# Mutating a nanobody against a protein-disulfide reductase

The surface this nanobody covers is a patch of helices and adjoining loops on a protein-disulfide reductase from Ecdysozoa, where charged side chains lie beside aromatic ones. All structures and outcomes here are computed rather than measured, so they may be mistaken.

Target sequence: DKVVGLYFSAHWCPPCRQFTPVLRDFYGELEDSGEFEVVFVSFDRSEADLKKYMDEAHGDWYYVPFGSPKIQELATKYGVSGIPALIIIKGDGKEITKNGRADVQGKPPKAALSAWKAA

Starting binder: QVQLVESGGGVVQPGRSLRLSCAASGFTSSNGRMGWYRQAPGKQRELVASIYIYDGGTNYADSVKGRFTISRDNSKNTMYLQMNSLKPEDTAVYYCAKRELTEDGGPKRYWGQGTQVTVSS

Modelled complex:
């Protein structure tokens, strides 16, 4: 089954801007396998800011459209109180870990994916 | 309406060079990832090189590393692939690709029509 990273982030957030290129390169090593997907959940304050952020720094992944009630719904469901946050879930929405950022920074991409799939 | 137009292909002898160009127009952003892919007869399309336009980050397939260089010209919205030390196995149709963000939250990759590169004696 596919593993999904819900990436809560915003362009105005300096640590987000530092982490996003790291996630982009991590995702790039895995994207052709079809086993890992990222969905950006934006706390940006305008659609223009969301799109500029994606164009400048993000990988070729999905995003929740600006203004969607899903943004707050997902933040509430997974208990997100600060950004950047990378919540790793299974395709059915079951949470694997809230420590996705640390996993991305501390493990080779295939090792991180294997650990997420074993959980 | 988005458009990618490749040029610069041709027939060359082994060891020679070619420079491919890809002119992009109609995209909502000039940033994002662009790339060169190639497809030889009977084979799957494969990534050759890519560039993240904003920060200039590049990736290359192992088979072309050290021989090919991807670059861009901001003033012309054009991406290039400099292909040195060409080998017969580089023979393929070369395609330019670029991402566009869709209104429904998905990425969509657009492709050019392709330009033929043939390396033979």
């Amino acid at each position: 089954d596919k593993v999904v990273g819900l990436y809560f982030s915003a362009h105005w957030c300096p640590p987000c801007r530092q982490f996003t290129p790291v996630l982009r390169d991590f995702y790039g090593e895995l994207e052709d396998s079809g086993e890992f997907e990222v969905v950006f959940v934006s706390f940006d304050r305008s659609e223009a800011d969301l799109k500029k952020y994606m164009d400048e720094a993000h990988g070729d992944w999905y995003y929740v459209p600006f203004g969607s009630p899903k943004i707050q719904e997902l933040a509430t469901k997974y208990g997100v109180s600060g950004i950047p946050a990378l919540i790793i879930i299974k395709g059915d929405g079951k949470e694997i870990t809230k420590n996705g950022r640390a996993d991305v920074q501390g493990k080779p991409p295939k090792a991180a994916l294997s650990a997420w799939k074993a959980a | 309406q988005v458009q990618l137009v490749e040029s610069g292909g041709g027939v060359v002898q082994p060891g020679r060079s070619l420079r491919l160009s890809c002119a992009a127009s109609g995209f909502t952003s000039s940033n994002g990832r662009m790339g060169w892919y190639r497809q030889a007869p009977g084979k799957q399309r494969e990534l050759v090189a890519s560039i993240y336009i904003y920060d200039g980050g590049t990736n290359y397939a192992d088979s072309v590393k050290g021989r090919f260089t991807i670059s861009r010209d901001n003033s012309k919205n054009t991406m290039y692939l400099q292909m040195n030390s060409l080998k017969p196995e580089d023979t393929a149709v070369y395609y330019c690709a670029k991402r566009e963000l869709t209104e429904d939250g998905g990425p969509k990759r657009y492709w050019g029509q392709g330009t033929q590169v043939t390396v033979s004696s």

Each chain is numbered sequentially, without an antibody numbering scheme. Mutations always belong to the binder, whose binding loops are CDR1, CDR2 and CDR3. The starting binder is the first running best.

## T to S at position 102

What is the verdict on T to S at position 102? Neutral in the prediction, so T stays. Both residues hydrogen-bond from CDR3 to target Y63 through their backbone, which probably makes the methyl group of T dispensable.

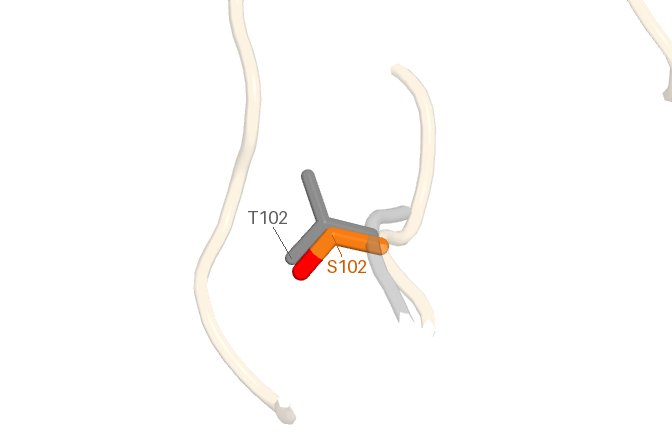
T to S at position 102, with old side chains gray, new ones orange and target residues blue, though none is near enough to appear here. The close-ups each come from a single predicted structure, whose polar contacts are dashed; some don't hold up in repeat predictions, and the text doesn't count them.

## G to E at position 32, R to L at position 99

Which is predicted to bind more tightly, this double mutant or the running best? The running best, by far. In CDR1, G32 makes a backbone hydrogen bond with target D55. In CDR3, R99 forms salt bridges with target D55 and D60 and hydrogen bonds to the target backbone at M54 and G59. The mutant cannot be placed reliably. Adding negative charge and removing positive charge could each be costly beside these acids.

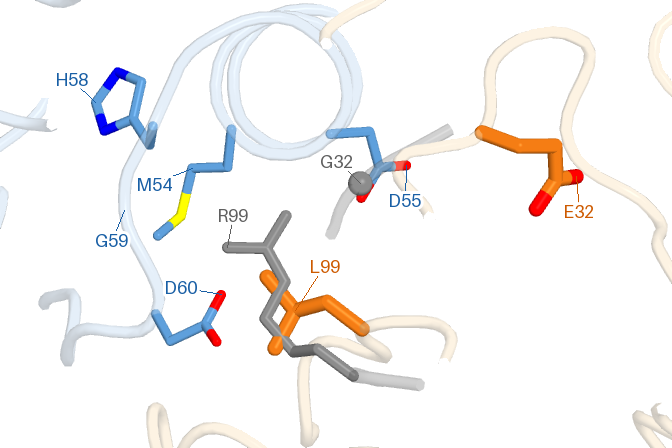
G to E at position 32 and R to L at position 99, near target M54, D55 and D60.

## Y to R at position 54, P to I at position 107

Does this pair make the binder less effective? No, it is modelled as about equally effective, and is not kept. In CDR2, R54 rests against target E56 as Y did. In CDR3, I107 retains contact with target D60 and W61 but loses Y62. Both positions seem to allow some variety.

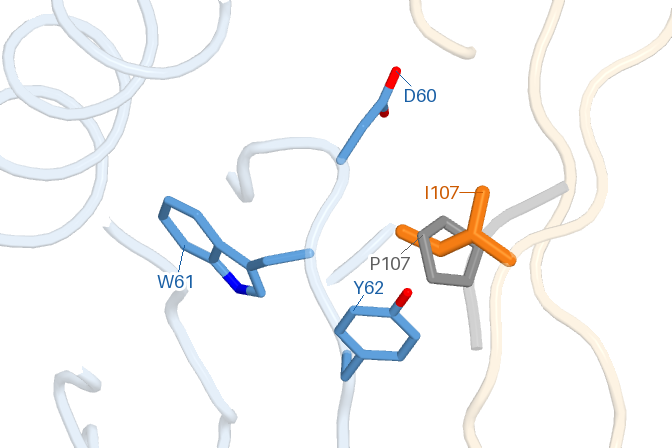
P to I at position 107, beside target D60, W61 and Y62.

## R to K at position 99

Is R to K at position 99 a gain-of-affinity mutation? No, predicted affinity falls. Binder K99 lies against target D60 and bonds to its backbone, but loses both salt bridges and the bonds to target M54 and G59. In this arrangement, a single amino group apparently cannot replace the branched head of R.

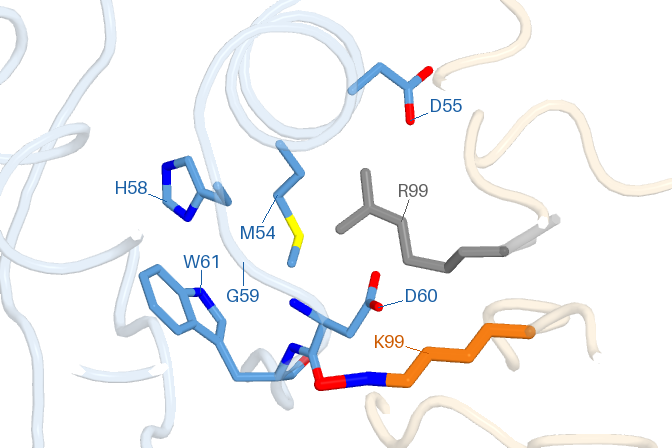
R to K at position 99, among target M54, D55, G59 and D60.

## R to L at position 33, G to R at position 105

Do these mutations hurt binding? Yes, severely in the prediction, and no dependable pose emerges. Binder R33 pairs with target E31 and D60, which uncharged L cannot do. Binder G105 bonds backbone to backbone with target Y63, where a large side chain may not fit. Either change could be responsible.

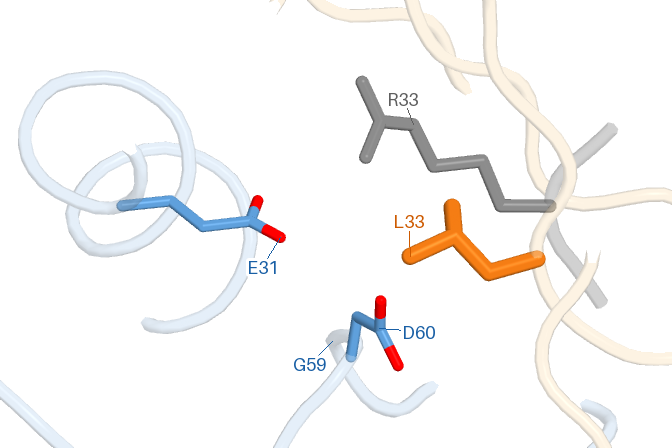
R to L at position 33, near target E31, G59 and D60.

## L to P at position 101

How would binding shift with L to P at position 101? It is expected to weaken greatly. Binder L101 nestles against target K51, M54 and Y63, while the mutant has no convincing placement. P has less reach and restricts the backbone, so it may both remove packing and distort CDR3.

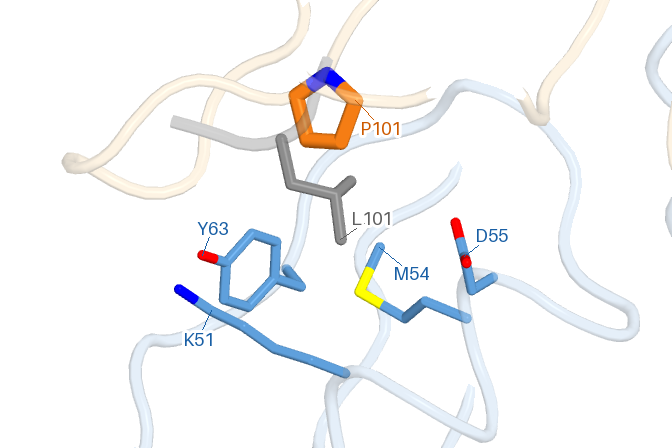
L to P at position 101, beside target K51, M54 and Y63.

## Y to E at position 52, T to I at position 102

What is the verdict on this pair? Detrimental to predicted binding, with the pose left uncertain. In CDR2, Y52 leans on target R24. Although E could in principle pair with that charge, it gives up a broad aromatic surface. That loss cannot be separated from the effect of a bulkier I102 near target Y63.

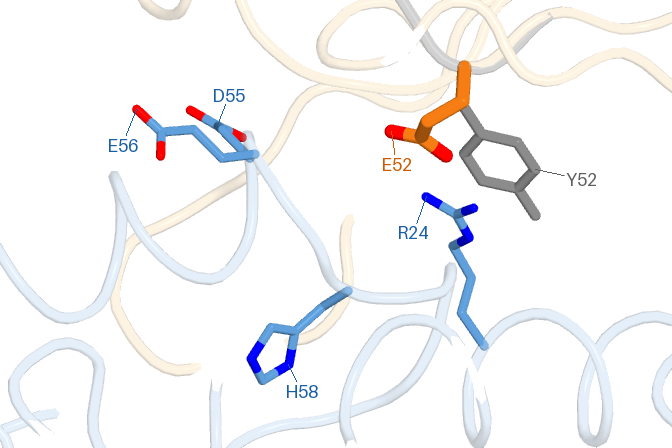
Y to E at position 52, laid onto the earlier pose near target R24 and E56.

## Y to K at position 54

Which binds more tightly, the K54 variant or the running best? Neither; their predictions look equivalent, so Y stays. K only grazes target E56, where Y packed. Elsewhere, binder Y37 gains a hydrogen bond to target D32 while two links to target D55 disappear, changes that may offset each other.

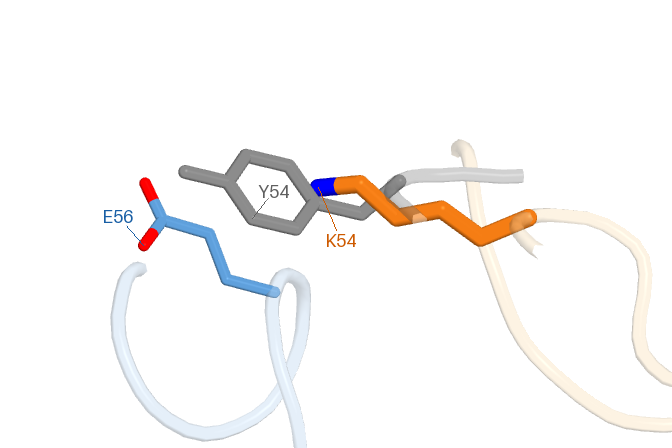
Y to K at position 54, beside target E56.

## R to I at position 99

Does R to I at position 99 make the binder less effective? Yes, far less by computation, with no trustworthy pose. A hydrocarbon side chain offers neither salt bridges to target D55 and D60 nor hydrogen bonds to the nearby backbone, which plausibly explains the loss.

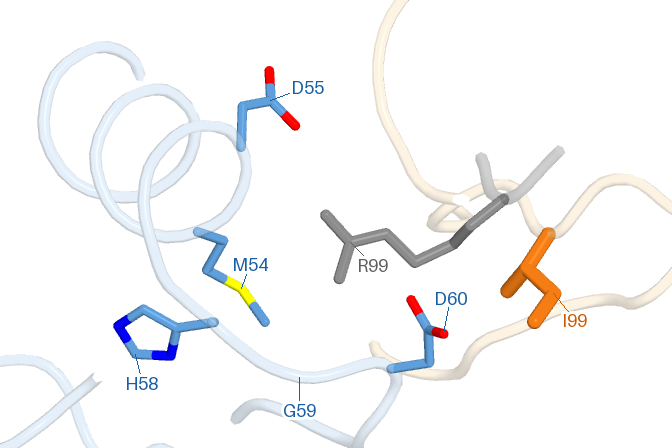
R to I at position 99, near target D55, G59 and D60.

## R to M at position 109

Does R to M at position 109 raise affinity? No, predicted affinity drops sharply, and the binder's placement becomes unclear. In CDR3, R109 forms salt bridges with target E31 and D60. M is also long and flexible but is neutral, suggesting that the charged tip is what matters.

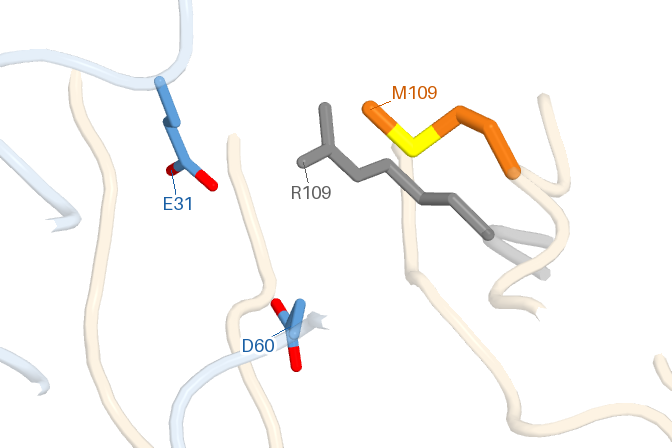
R to M at position 109, near target E31 and D60.

## G to R at position 106

Does G to R at position 106 hurt binding? No, it is predicted to help, and the variant becomes the running best. In CDR3, G106 only brushes target Y62 and Y63, whereas R106 lies against Y62. A long cationic side chain suits an aromatic ring, and this may outweigh the lost salt bridge between binder R99 and target D55.

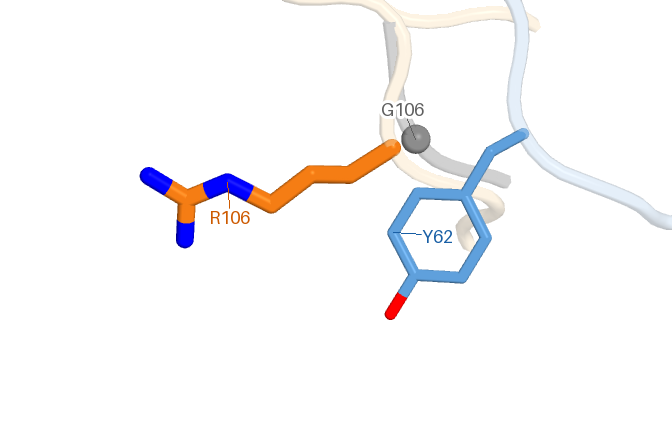
G to R at position 106, beside target Y62.

## G to K at position 57, L to V at position 101

How would binding shift with these two mutations? It is expected to strengthen, and both join R106 in the running best. In CDR2, G57 has no consistent partner, but K57 reaches target D25 and forms a salt bridge. Binder V101 keeps target M54, trading K51 for D60 and Y63.

Elsewhere, framework Y37 bonds to target D32 and binder Y54 meets target A57, while binder G32 loses its bond to target D55. The new charge pair is a plausible contributor, but this trial cannot divide the credit.

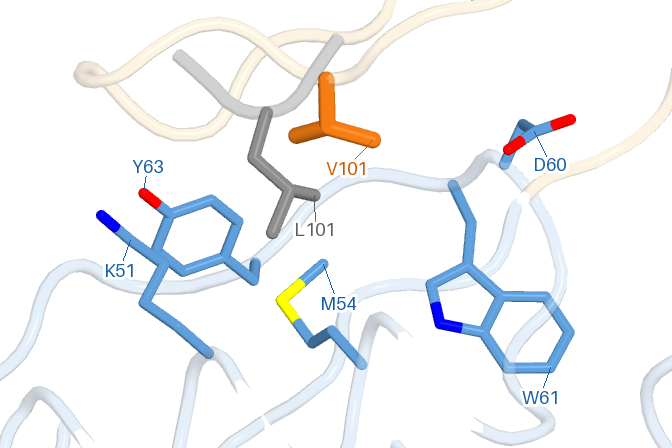
L to V at position 101, among target K51, M54, D60 and Y63.

## D to E at position 104

What is the verdict on D to E at position 104? Detrimental, according to the prediction. In CDR3, D104 skims target Y63 and P65, and E skims only P65. Binder Y54 also loses target A57, but these small changes do not clearly explain the result.

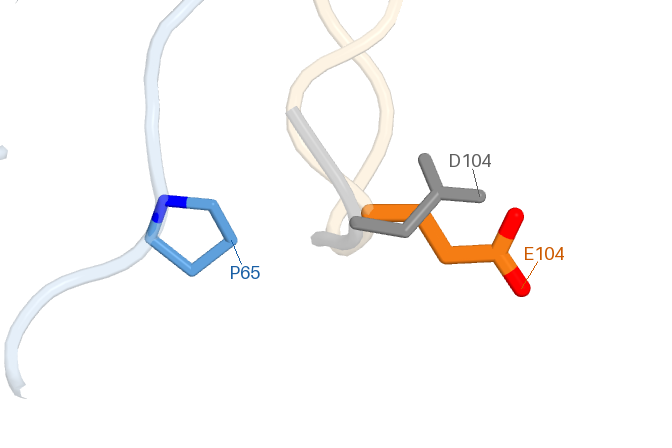
D to E at position 104, near target P65.

## G to L at position 32, D to S at position 104

Which should bind more tightly, this variant or the running best? The prediction strongly favors the running best and cannot settle the variant's pose. Binder G32 lightly touches target D60, so L might crowd that spot or reshape CDR1. Since position 104 has also proved sensitive, the cause remains open.

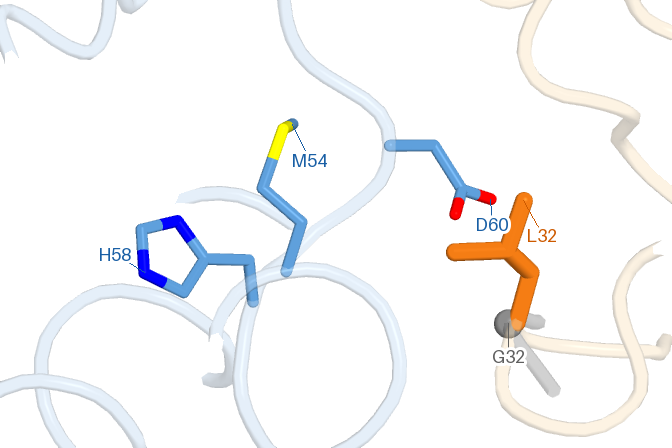
G to L at position 32, near target M54, H58 and D60.

## Y to F at position 52

Does Y to F at position 52 make the binder less effective? Yes, modelled binding is weaker. In the running best, Y52 both rests on target R24 and hydrogen-bonds to its backbone. F preserves the packing but loses the bond, pointing to a useful role for the hydroxyl.

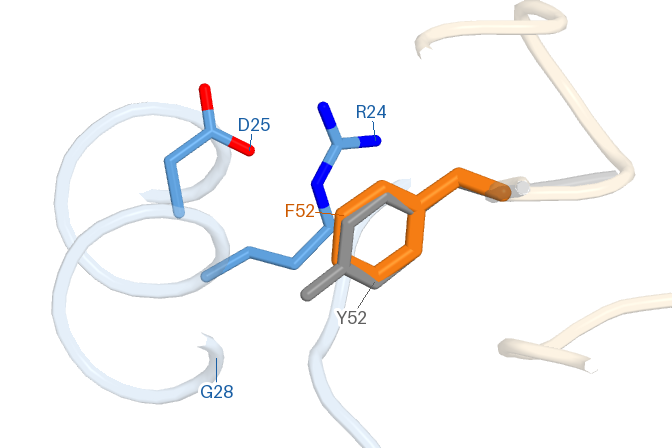
Y to F at position 52, beside target R24, D25 and G28.

## D to Q at position 55, R to V at position 106

Does this pair bring a gain in affinity? No, a large predicted loss. Binder D55 gives up its salt bridge with target R24, and position 106 leaves target Y62. The binder sits differently, with V106 against target G91 and Q55 just reaching target K51, M54 and D55. Either lost contact might prompt the move.

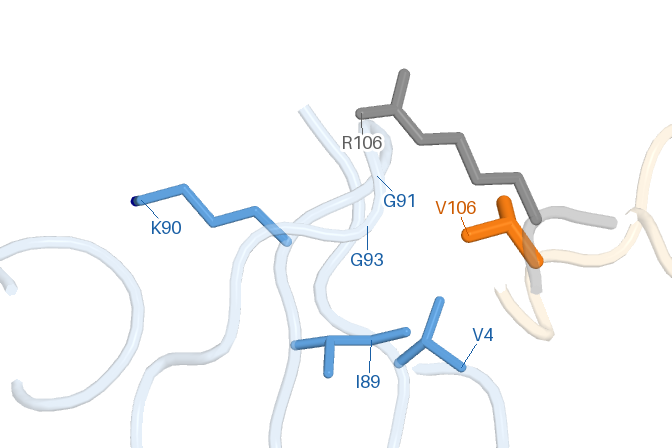
R to V at position 106, with the old binder laid onto the new pose near target K90 and G91.

## K to L at position 57

Does K to L at position 57 hurt binding? Yes, the computed loss is large. Binder K57 pairs with target D25, whereas L hardly reaches R24 or D25, and binder Y37 loses its bond to target D32. This single mutation supports the idea that the salt bridge at position 57 matters.

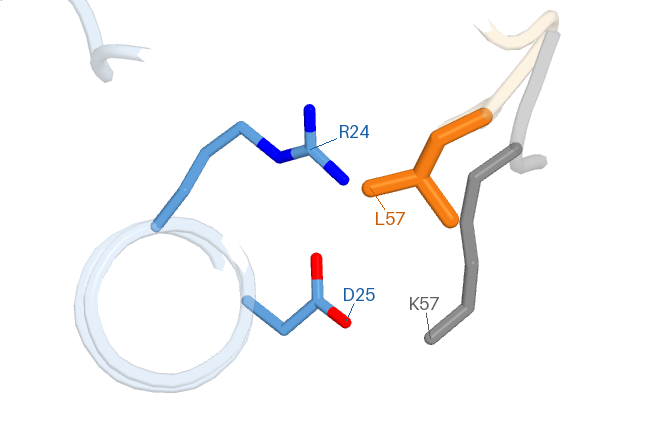
K to L at position 57, near target R24 and D25.

## Y to L at position 52

How would binding shift with Y to L at position 52? It is predicted to weaken greatly. L loses both the packing and the hydrogen bond at target R24, merely brushing G28 and E31. Binder D55 also ends up near the like-charged target D25. The milder loss with F suggests that the ring contributes as well as the hydroxyl.

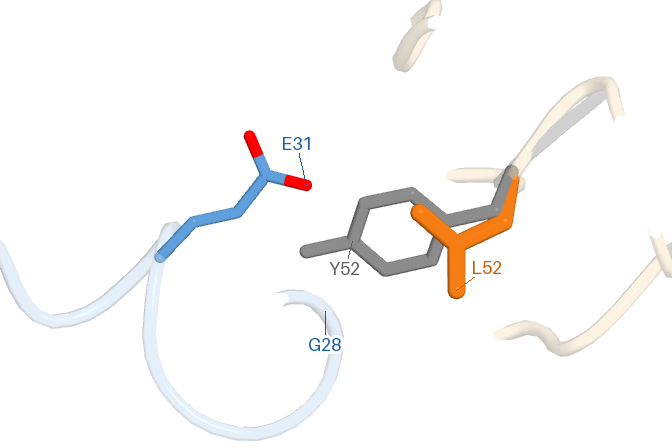
Y to L at position 52, with the old binder laid onto the new pose near target G28 and E31.

## R to K at position 99

What is the verdict on R to K at position 99 in the present running best? Strongly beneficial in the prediction, and it is kept. By now binder R99 has different partners: it bonds to target Y27 and the D60 backbone, and pairs with E31. K retains all of these and adds packing against E31, while binder R33 gains a salt bridge with target D32.

The same mutation weakens predicted binding in the starting design, where it removes several interactions. Here the smaller cation seems to fit the rearranged site, although the added contacts may not explain the whole gain.

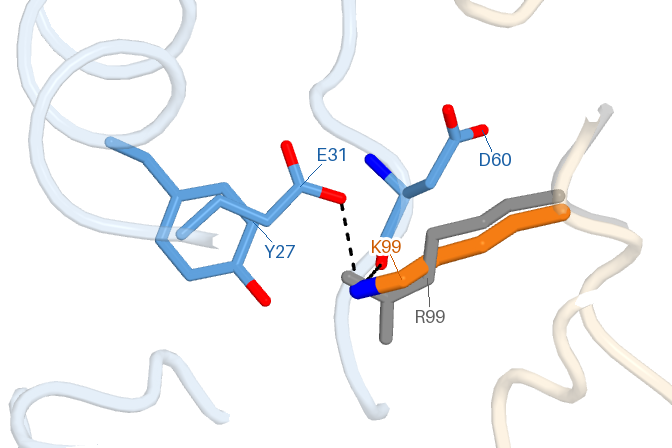
R to K at position 99, beside target Y27, E31 and D60.

## What this target wants from a binder

The best design overall carries G to K at position 57, R to K at position 99, L to V at position 101 and G to R at position 106. It is predicted to bind far better than the start, with a confidently modelled interface.

Final binder: QVQLVESGGGVVQPGRSLRLSCAASGFTSSNGRMGWYRQAPGKQRELVASIYIYDGKTNYADSVKGRFTISRDNSKNTMYLQMNSLKPEDTAVYYCAKKEVTEDGRPKRYWGQGTQVTVSS

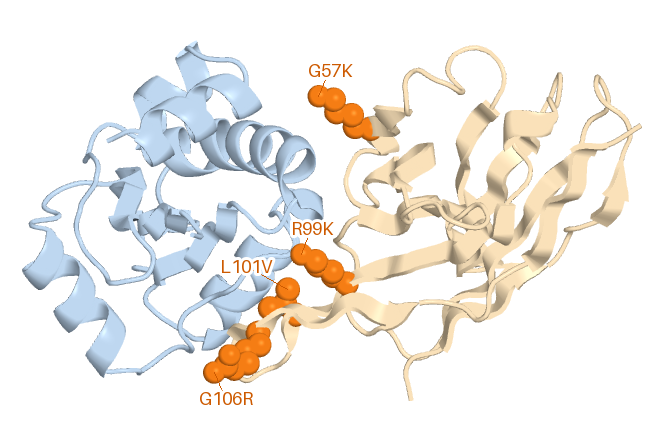
The final complex, with the target pale blue, the binder pale orange and the mutated side chains as orange spheres.

The predictions favor positive side chains facing the target's acids: binder R33 and R109 at E31 and D32, K57 at D25, and K99 at E31. Whether R or K suits position 99 depends on the surrounding contacts. At target R24, they favor binder Y52, with both ring and hydroxyl, alongside the binder's acidic D55. The target's aromatic stretch from W61 to Y63 takes packing from binder V101, R106 and P107, plus a backbone bond from G105.

Binder positions 54 and 102 tolerate some change in the starting design. The predictions argue against hydrophobic replacements for the cations at 57, 99 and 109, against P at 101 and against lengthening D104. Keeping G at 32 and 105 also looks prudent, though that evidence comes only from paired mutations.